Engineer: The target is a BON domain-containing protein from the Pseudomonas syringae group.

Target sequence: MGLDNLLVIRSKVDIQDIKRLIEEALARSSELDPTRIRICADGDQVKLEGTVHRWRERKAVEHIAWAVPGVKHVENHLLIT

Starting antibody Fv, numbered sequentially along each chain: VH: QVQLVQSGGGVVQPGRSLKLSCLASGYSIEDYHMNWVKQRPGRGLEWIGRIKKHSGKTHYNQDFKDRFTISRDKSKNTLYLQMNSLRPEDTAVYYCARLVLTNLSDWGQGTLVTVSS VL: DIQMTQSPSTLSASVGDRVTITCKASENIDQFLSWYQQKPGKAPKLLIYGANSLQTGVPSRFSGSGSGTDFTLTISSLQPDDFATYYCGQDSSTSGTFGQGTKVEVK

A model of the two together, with the target as the first chain:
């Protein structure tokens, strides 16, 4: 089994895992209680959509997304309401 | 793997009390909002209430707040539903469920409670 | 509290039919609506969340659409395994609500 096979397998599993891992990390956060956040993952790129109430929360959600292994790019589309 | 295993049901007379259990594995019970849901025979799903992650604050459907209490025990990784002053209309299957952001992604198998004289 | 109204309450269908179930929220919930499937004697199972995202392991014949207050679950070609009761639901940090359910039964 070559290195390319391992990278392809890991990448496909990482895509499914990345979205799930971000969702679970947000859900268990002691600092955040997000109820209107949607995570879109395409490959190793992540888009954050929805709303938060404060600028600090917007940054915290983005930080959690970046902290998940395999995330290479985060687009923060969260709106403050 | 996340799994919720329920116990504590049975047949009980009106006016009595019963405590249902929901044992969580694959995560720490205090890290997620946890829920109880009621379903009477042949009827739809009815949300009872929620115990919030970390703080442990509880929120209830108005129909249940006087008689039902949700709690958890971190050391046993278990969620509880205390049901008091049981009535025949409390006859139902009771589910525990884990909230992940905006959806109930993980459910227990359900516990039947029958309130009958 | 947010109310969720499903229609129809009961739907008779044959294998291969396109099935459409609707859910209406009493106020704007953006895209944050879930669909659950329940078979007799079993716990509900999450099918779709965020209005249109399929849960892992859910067949692609299931799809969801809508935002705001009006939402639709579609089964493109009904299979024998799809005869069940379907519920829409929404959850906030402090409350949750289900629709009354839609039973899909054999015609």

Analyst: All structures and binding outcomes here are computational estimates, and none has been measured.

Engineer: What happens in the first step, with VH D31W and VH H54Y?

Analyst: The pair is predicted to be advantageous and becomes the parent sequence. In CDR-H1, D31 only grazes the target's A27 and R28, whereas W31 rests against R28. In CDR-H2, Y54 keeps the histidine's hydrogen bond to the target's R28 backbone and its contact with S30, while adding packing against R28 and S29. Broad aromatic faces suit arginine's flat, charged end, which may explain the gain, though neither mutation can be credited alone.

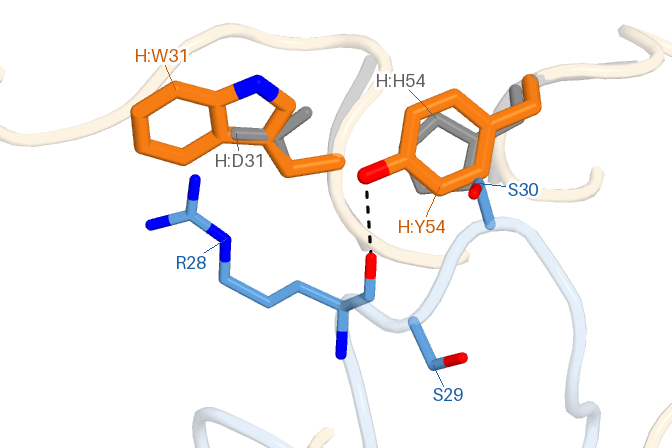
VH D31W and H54Y beside target R28, S29 and S30, with old side chains in gray, new ones in orange and target residues in blue. Throughout, dashed lines are the polar contacts of just the one model drawn; some don't hold up in repeat predictions, and the text doesn't count them.

Engineer: How about VH K53Y with VL F32Y?

Analyst: That is predicted to be severely damaging, and no reliable bound arrangement emerges. In the parent sequence, VH K53 hydrogen-bonds to the backbone of target A27, S29 and L32, while VL F32 lies against target R36 and I37. A rigid tyrosine probably cannot replace a slender lysine whose tip donates hydrogen bonds in several directions, but the added hydroxyl in VL could also contribute.

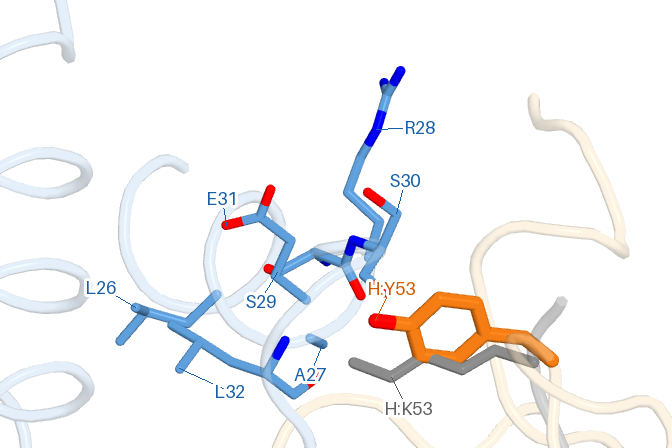
VH K53Y, laid onto the parent sequence's pose, near target L26 through L32.

Engineer: What comes of combining VH Y32E, VL F32L and VL S92G?

Analyst: The prediction is again heavily damaging, with no dependable placement on the target. VH Y32 normally covers target E24, A27 and R28 and hydrogen-bonds to the E24 backbone. Glutamate would remove that ring and bring negative charge near E24. VL F32L also removes a ring from the interface, while VL S92 has only a faint contact with target T35. Lost aromatic packing is a plausible cause.

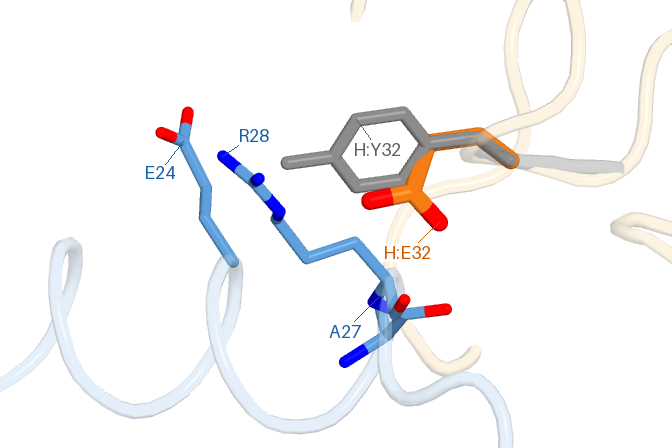
VH Y32E, superimposed on the parent sequence's pose, with target E24, A27 and R28.

Engineer: And VH L101R on its own, in CDR-H3?

Analyst: It is predicted to be damaging. The leucine nestles against target E23, L26 and A27. Arginine still touches L26 and A27, forms a salt bridge with E23 and hydrogen-bonds to the target backbone at P34 and I37. However, VH Y32 loses both its packing and its backbone hydrogen bond at target E24. The longer side chain may disturb its neighbors, and burying a charge can cost more than new bonds repay.

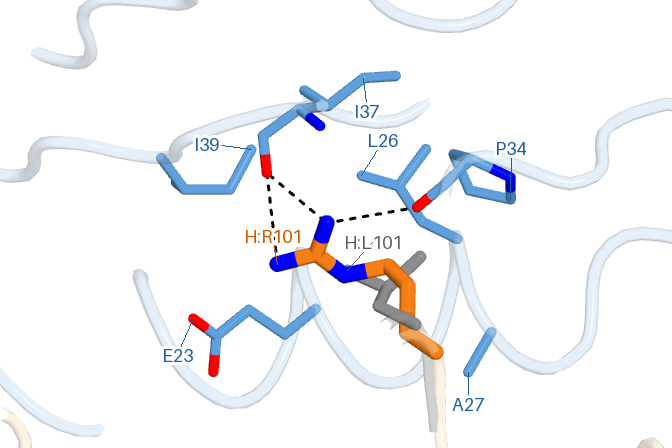
VH L101R among target E23, L26, A27, P34, I37 and I39.

Engineer: What do VL Y49D and VL N52D do?

Analyst: Together they are predicted to be advantageous, so both enter the parent sequence. In CDR-L2, position 52 goes from a hydrogen bond to a salt bridge with target R38, and VL F32 gains contact with that arginine. At framework position 49, tyrosine's packing against target K19 and E23 and its hydrogen bond to E23 give way to a salt bridge with K19. Charge pairing probably helps, although D49 also sits close to the negative E23.

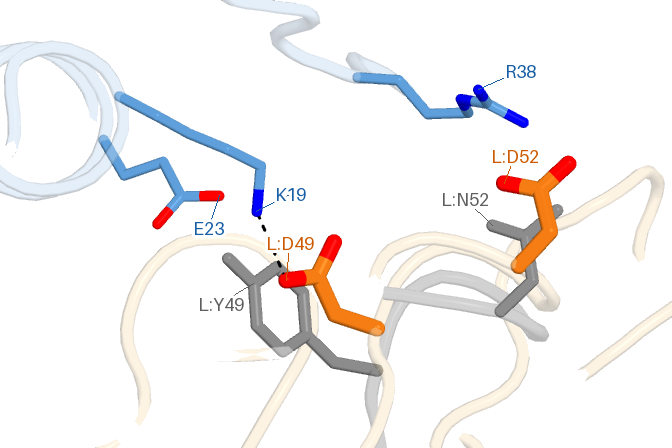
VL Y49D and N52D with target K19, E23 and R38.

Engineer: How does VH K53R fare, given that it keeps the positive charge?

Analyst: The predicted effect is strongly damaging. Arginine retains the hydrogen bonds to the backbone of target A27, S29 and L32, and loses lysine's packing against target D33. That small difference hardly explains so large a drop. My inference is that this loop fits lysine's compact tip better than a wider group, which would also agree with the tyrosine variant.

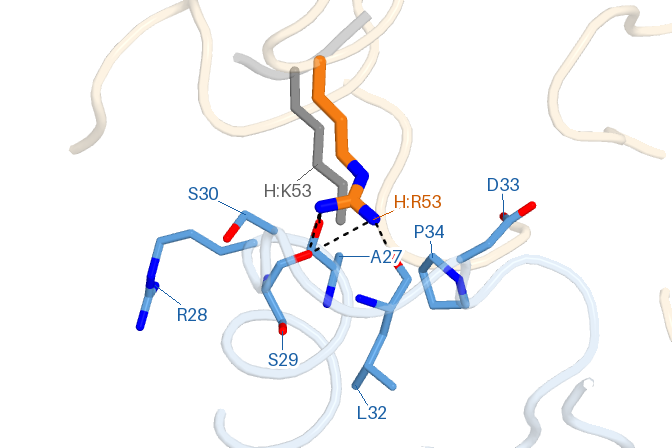
VH K53R beside target A27, S29, L32 and D33.

Engineer: What about VH Y32D together with VH R98S?

Analyst: This step is predicted to be very damaging and yields no trustworthy complex. Both original residues hold target E24, Y32 through packing and a backbone hydrogen bond, and R98 through a salt bridge. Y32 also hydrogen-bonds to target R28. Removing the ring and the positive partner while adding an acid probably leaves E24 facing an unfavorable surface.

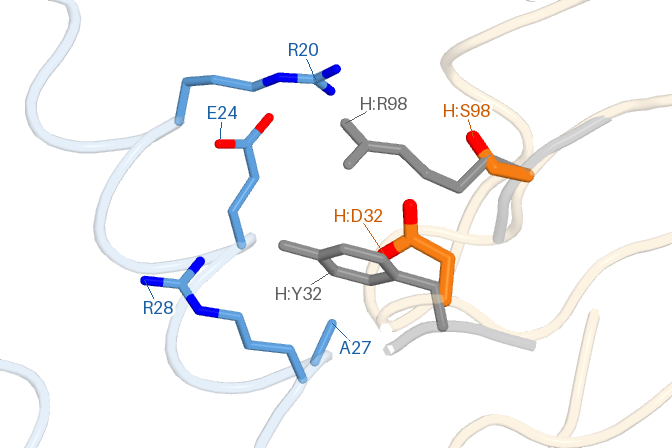
VH Y32D and R98S, overlaid on the parent sequence's pose, near target R20, E24, A27 and R28.

Engineer: What does VL G50P do in CDR-L2?

Analyst: Proline is predicted to be advantageous here and is carried forward. Glycine offers target R38 a backbone hydrogen bond, whereas proline presses its ring against that residue. Next door, VL D49 trades its salt bridge with target K19 for a hydrogen bond from its own backbone. The gain may come from the added packing and from stiffening a loop that glycine leaves flexible.

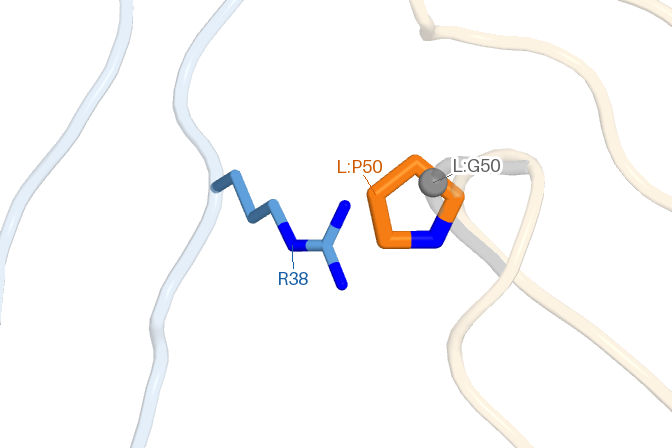
VL G50P next to target R38.

Engineer: Suppose VH takes W31Y, Y54H and T102Q?

Analyst: Those are predicted to be sharply damaging. Y31 still meets target R28. H54 hydrogen-bonds to the target backbone from R28 to S30, but no longer packs against R28. Q102 keeps threonine's contact with target T35 and adds a hydrogen bond to the I37 backbone. Elsewhere, VH V100 and S105 lose hold of target R20. Smaller rings around R28 may be the problem, and the extra hydrogen bonds apparently do not compensate.

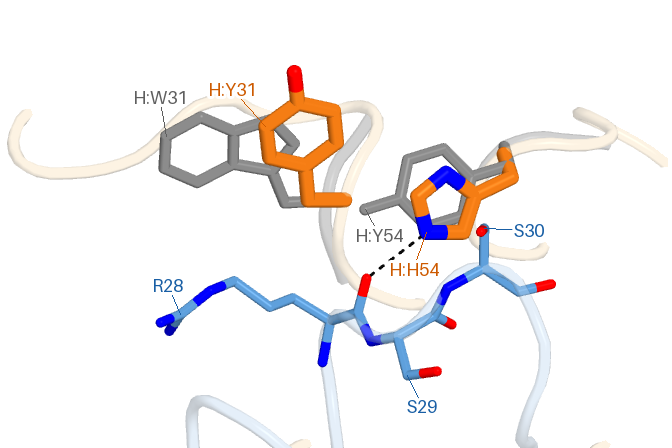
VH W31Y and Y54H beside target R28, S29 and S30.

Engineer: And VH N103L paired with VL S53N?

Analyst: The pair comes out as damaging in the prediction. VH position 103 stays marginal, brushing target E23 instead of R20. VL S53 hydrogen-bonds to target K19, while asparagine leans against K19 and bonds to the target's I39 backbone. VL D49 also loses its hydrogen bond to K19. Weaker polar contact with that lysine could matter, but the contacts give no clear explanation.

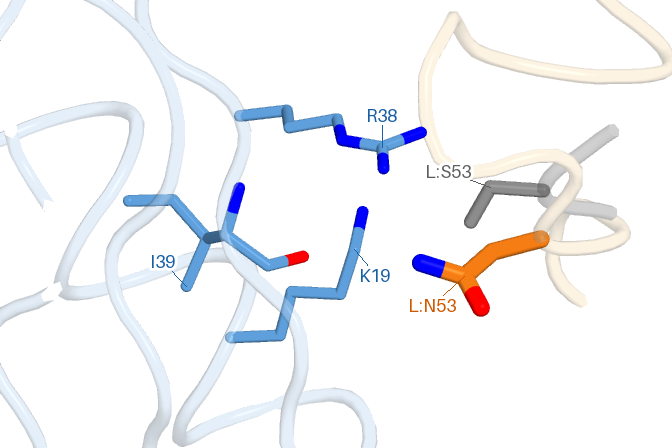
VL S53N with target K19, R38 and I39.

Engineer: What follows from VH Y54S, VH S105T and VL N28L?

Analyst: A large damaging effect is predicted. Serine at VH 54 just reaches target S30, giving up tyrosine's packing and backbone hydrogen bond at R28, and VH Y32 loses its bond to R28 too. VH T105 lacks serine's hydrogen bond to target R20, and VL position 28 loses a marginal contact with target R36. Uncovering R28 is a likely contributor, consistent with the histidine variant, though neither step isolates position 54.

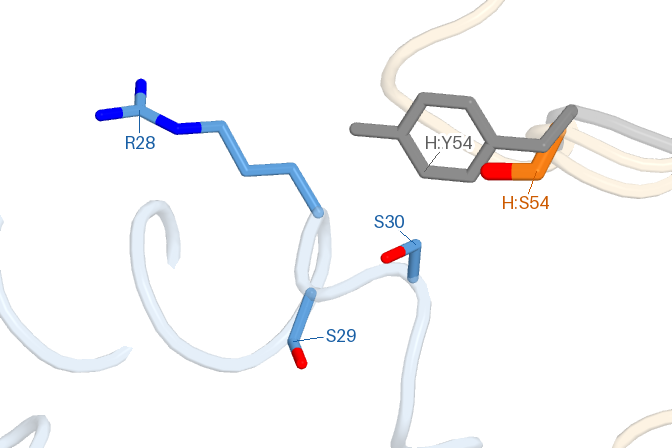
VH Y54S near target R28, S29 and S30.

Engineer: How do VH T102R, VH D106L and VL S93P compare with the parent sequence?

Analyst: They are predicted to be damaging overall. VH R102 keeps contact with target T35 and adds a hydrogen bond to its backbone, and VL P93 sits more snugly against T35 than serine does. However, leucine at VH 106 gives up aspartate's salt bridge with target R20 and makes no lasting contact. That lost charge pair may outweigh the gains.

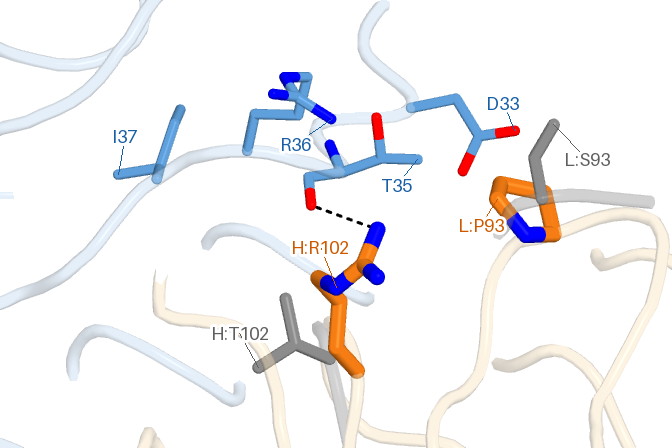
VH T102R and VL S93P with target D33, T35, R36 and I37.

Engineer: What about VH N103K, VL D49Y and VL S53G?

Analyst: This combination is predicted to be advantageous and becomes the parent sequence. VH N103 scarcely reaches target R20, but lysine forms a salt bridge with target E23. Restoring VL Y49 removes an acid from beside E23, though the ring only skims target K19 and I37. VL G53 gives up serine's hydrogen bond to K19, and VH K53 gains a salt bridge with target D33. Better charge matching around E23 is a reasonable reading, and it suggests that VL D49 is dispensable despite its part in an earlier gain.

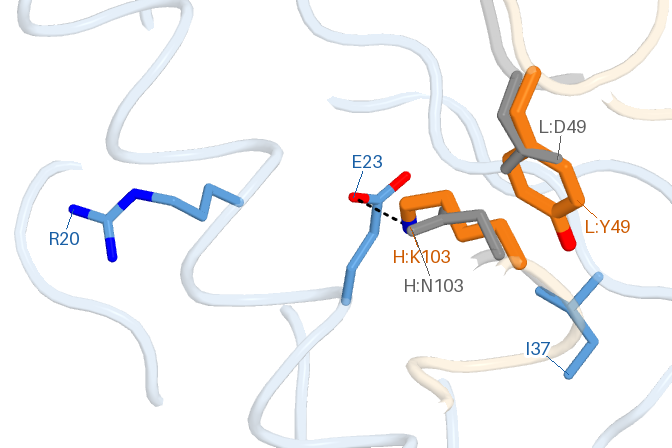
VL D49Y and VH N103K near target R20, E23 and I37.

Engineer: In that background, what does VH L101R do alongside VL Q31W?

Analyst: The two are predicted to be highly damaging. Arginine again replaces leucine's packing against target E23 with a salt bridge and bonds to the target's P34 and I37 backbone. VH Y32 loses its hydrogen bonds to target E24 and R28, and VH K53 loses its salt bridge with target D33. VL W31 touches target R38 but lacks glutamine's hydrogen bond to it. The repeated disturbance of VH Y32 suggests that arginine fits poorly, and tryptophan may add to the cost.

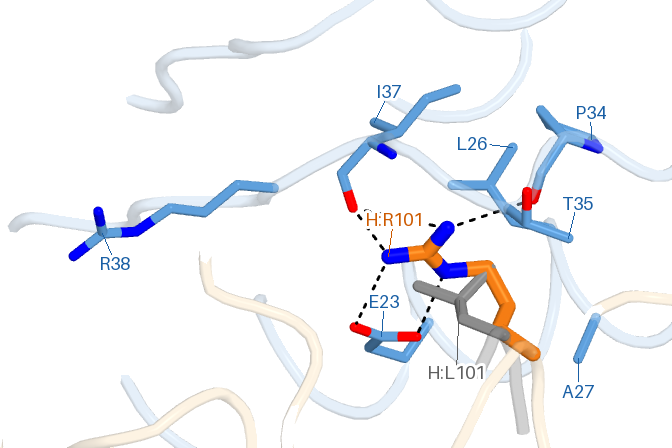
VH L101R among target E23, L26, A27, P34 and I37.

Engineer: And VH T102D alone?

Analyst: It is predicted to be deeply damaging, leaving no credible binding arrangement. Threonine sits against target T35, a contact that glutamine and arginine both preserve. Aspartate's short, charged side chain may be costly to shield from water there, but without a reliable structure that remains conjecture.

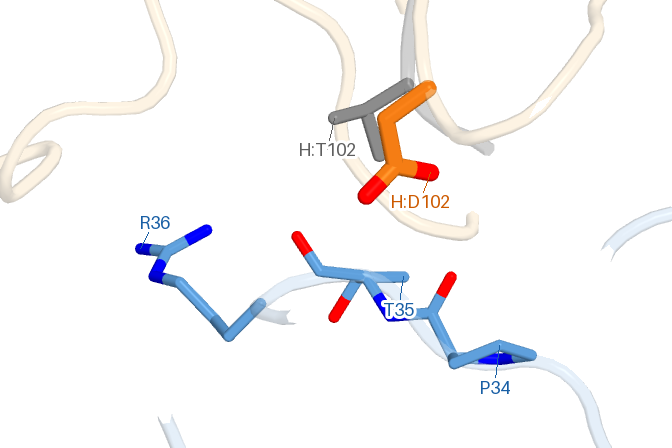
VH T102D, placed on the parent sequence's pose, near target P34, T35 and R36.

Engineer: Which design is best overall?

Analyst: The one from step 13, which is predicted to bind far better than the start and has a confidently modelled interface. It carries VH D31W, H54Y and N103K with VL G50P, N52D and S53G, while VL position 49 is back to tyrosine.

Final sequence: VH: QVQLVQSGGGVVQPGRSLKLSCLASGYSIEWYHMNWVKQRPGRGLEWIGRIKKYSGKTHYNQDFKDRFTISRDKSKNTLYLQMNSLRPEDTAVYYCARLVLTKLSDWGQGTLVTVSS VL: DIQMTQSPSTLSASVGDRVTITCKASENIDQFLSWYQQKPGKAPKLLIYPADGLQTGVPSRFSGSGSGTDFTLTISSLQPDDFATYYCGQDSSTSGTFGQGTKVEVK

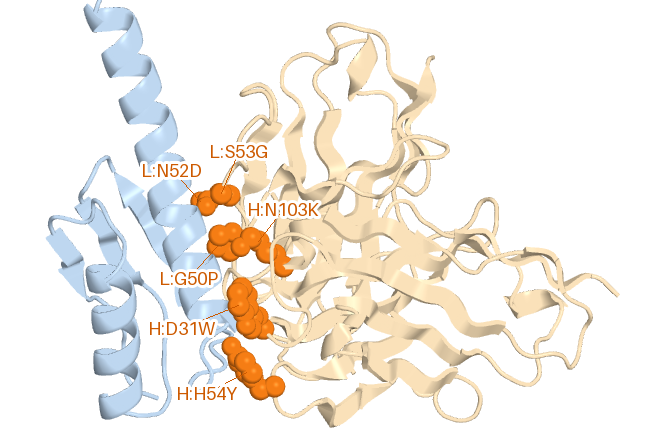
The whole final complex, with the target in pale blue, the binder in pale orange and side chains that differ from the start as orange spheres.

Engineer: So what does this target want from a binder?

Analyst: The predictions favor aromatic side chains at VH 31, 32 and 54 around target R28, and lysine at VH 53 against the target's backbone from A27 to L32. In CDR-H3, they favor leucine at VH 101 against target L26 and A27, and threonine at VH 102 against target T35. The preferred design pairs charges, with VH K52 and K53 at target D33, VH R98 at target E24, VH K103 at target E23 and VL D52 at target R38. VL Q31, F32 and P50 also surround that arginine.

Single mutations argue most directly against arginine at VH 53 or 101 and aspartate at VH 102. Combined steps also caution against acids at VH 32, smaller residues around target R28 and removing VH D106. Across these predictions, extra hydrogen bonds often fail to pay when the existing packing is disturbed.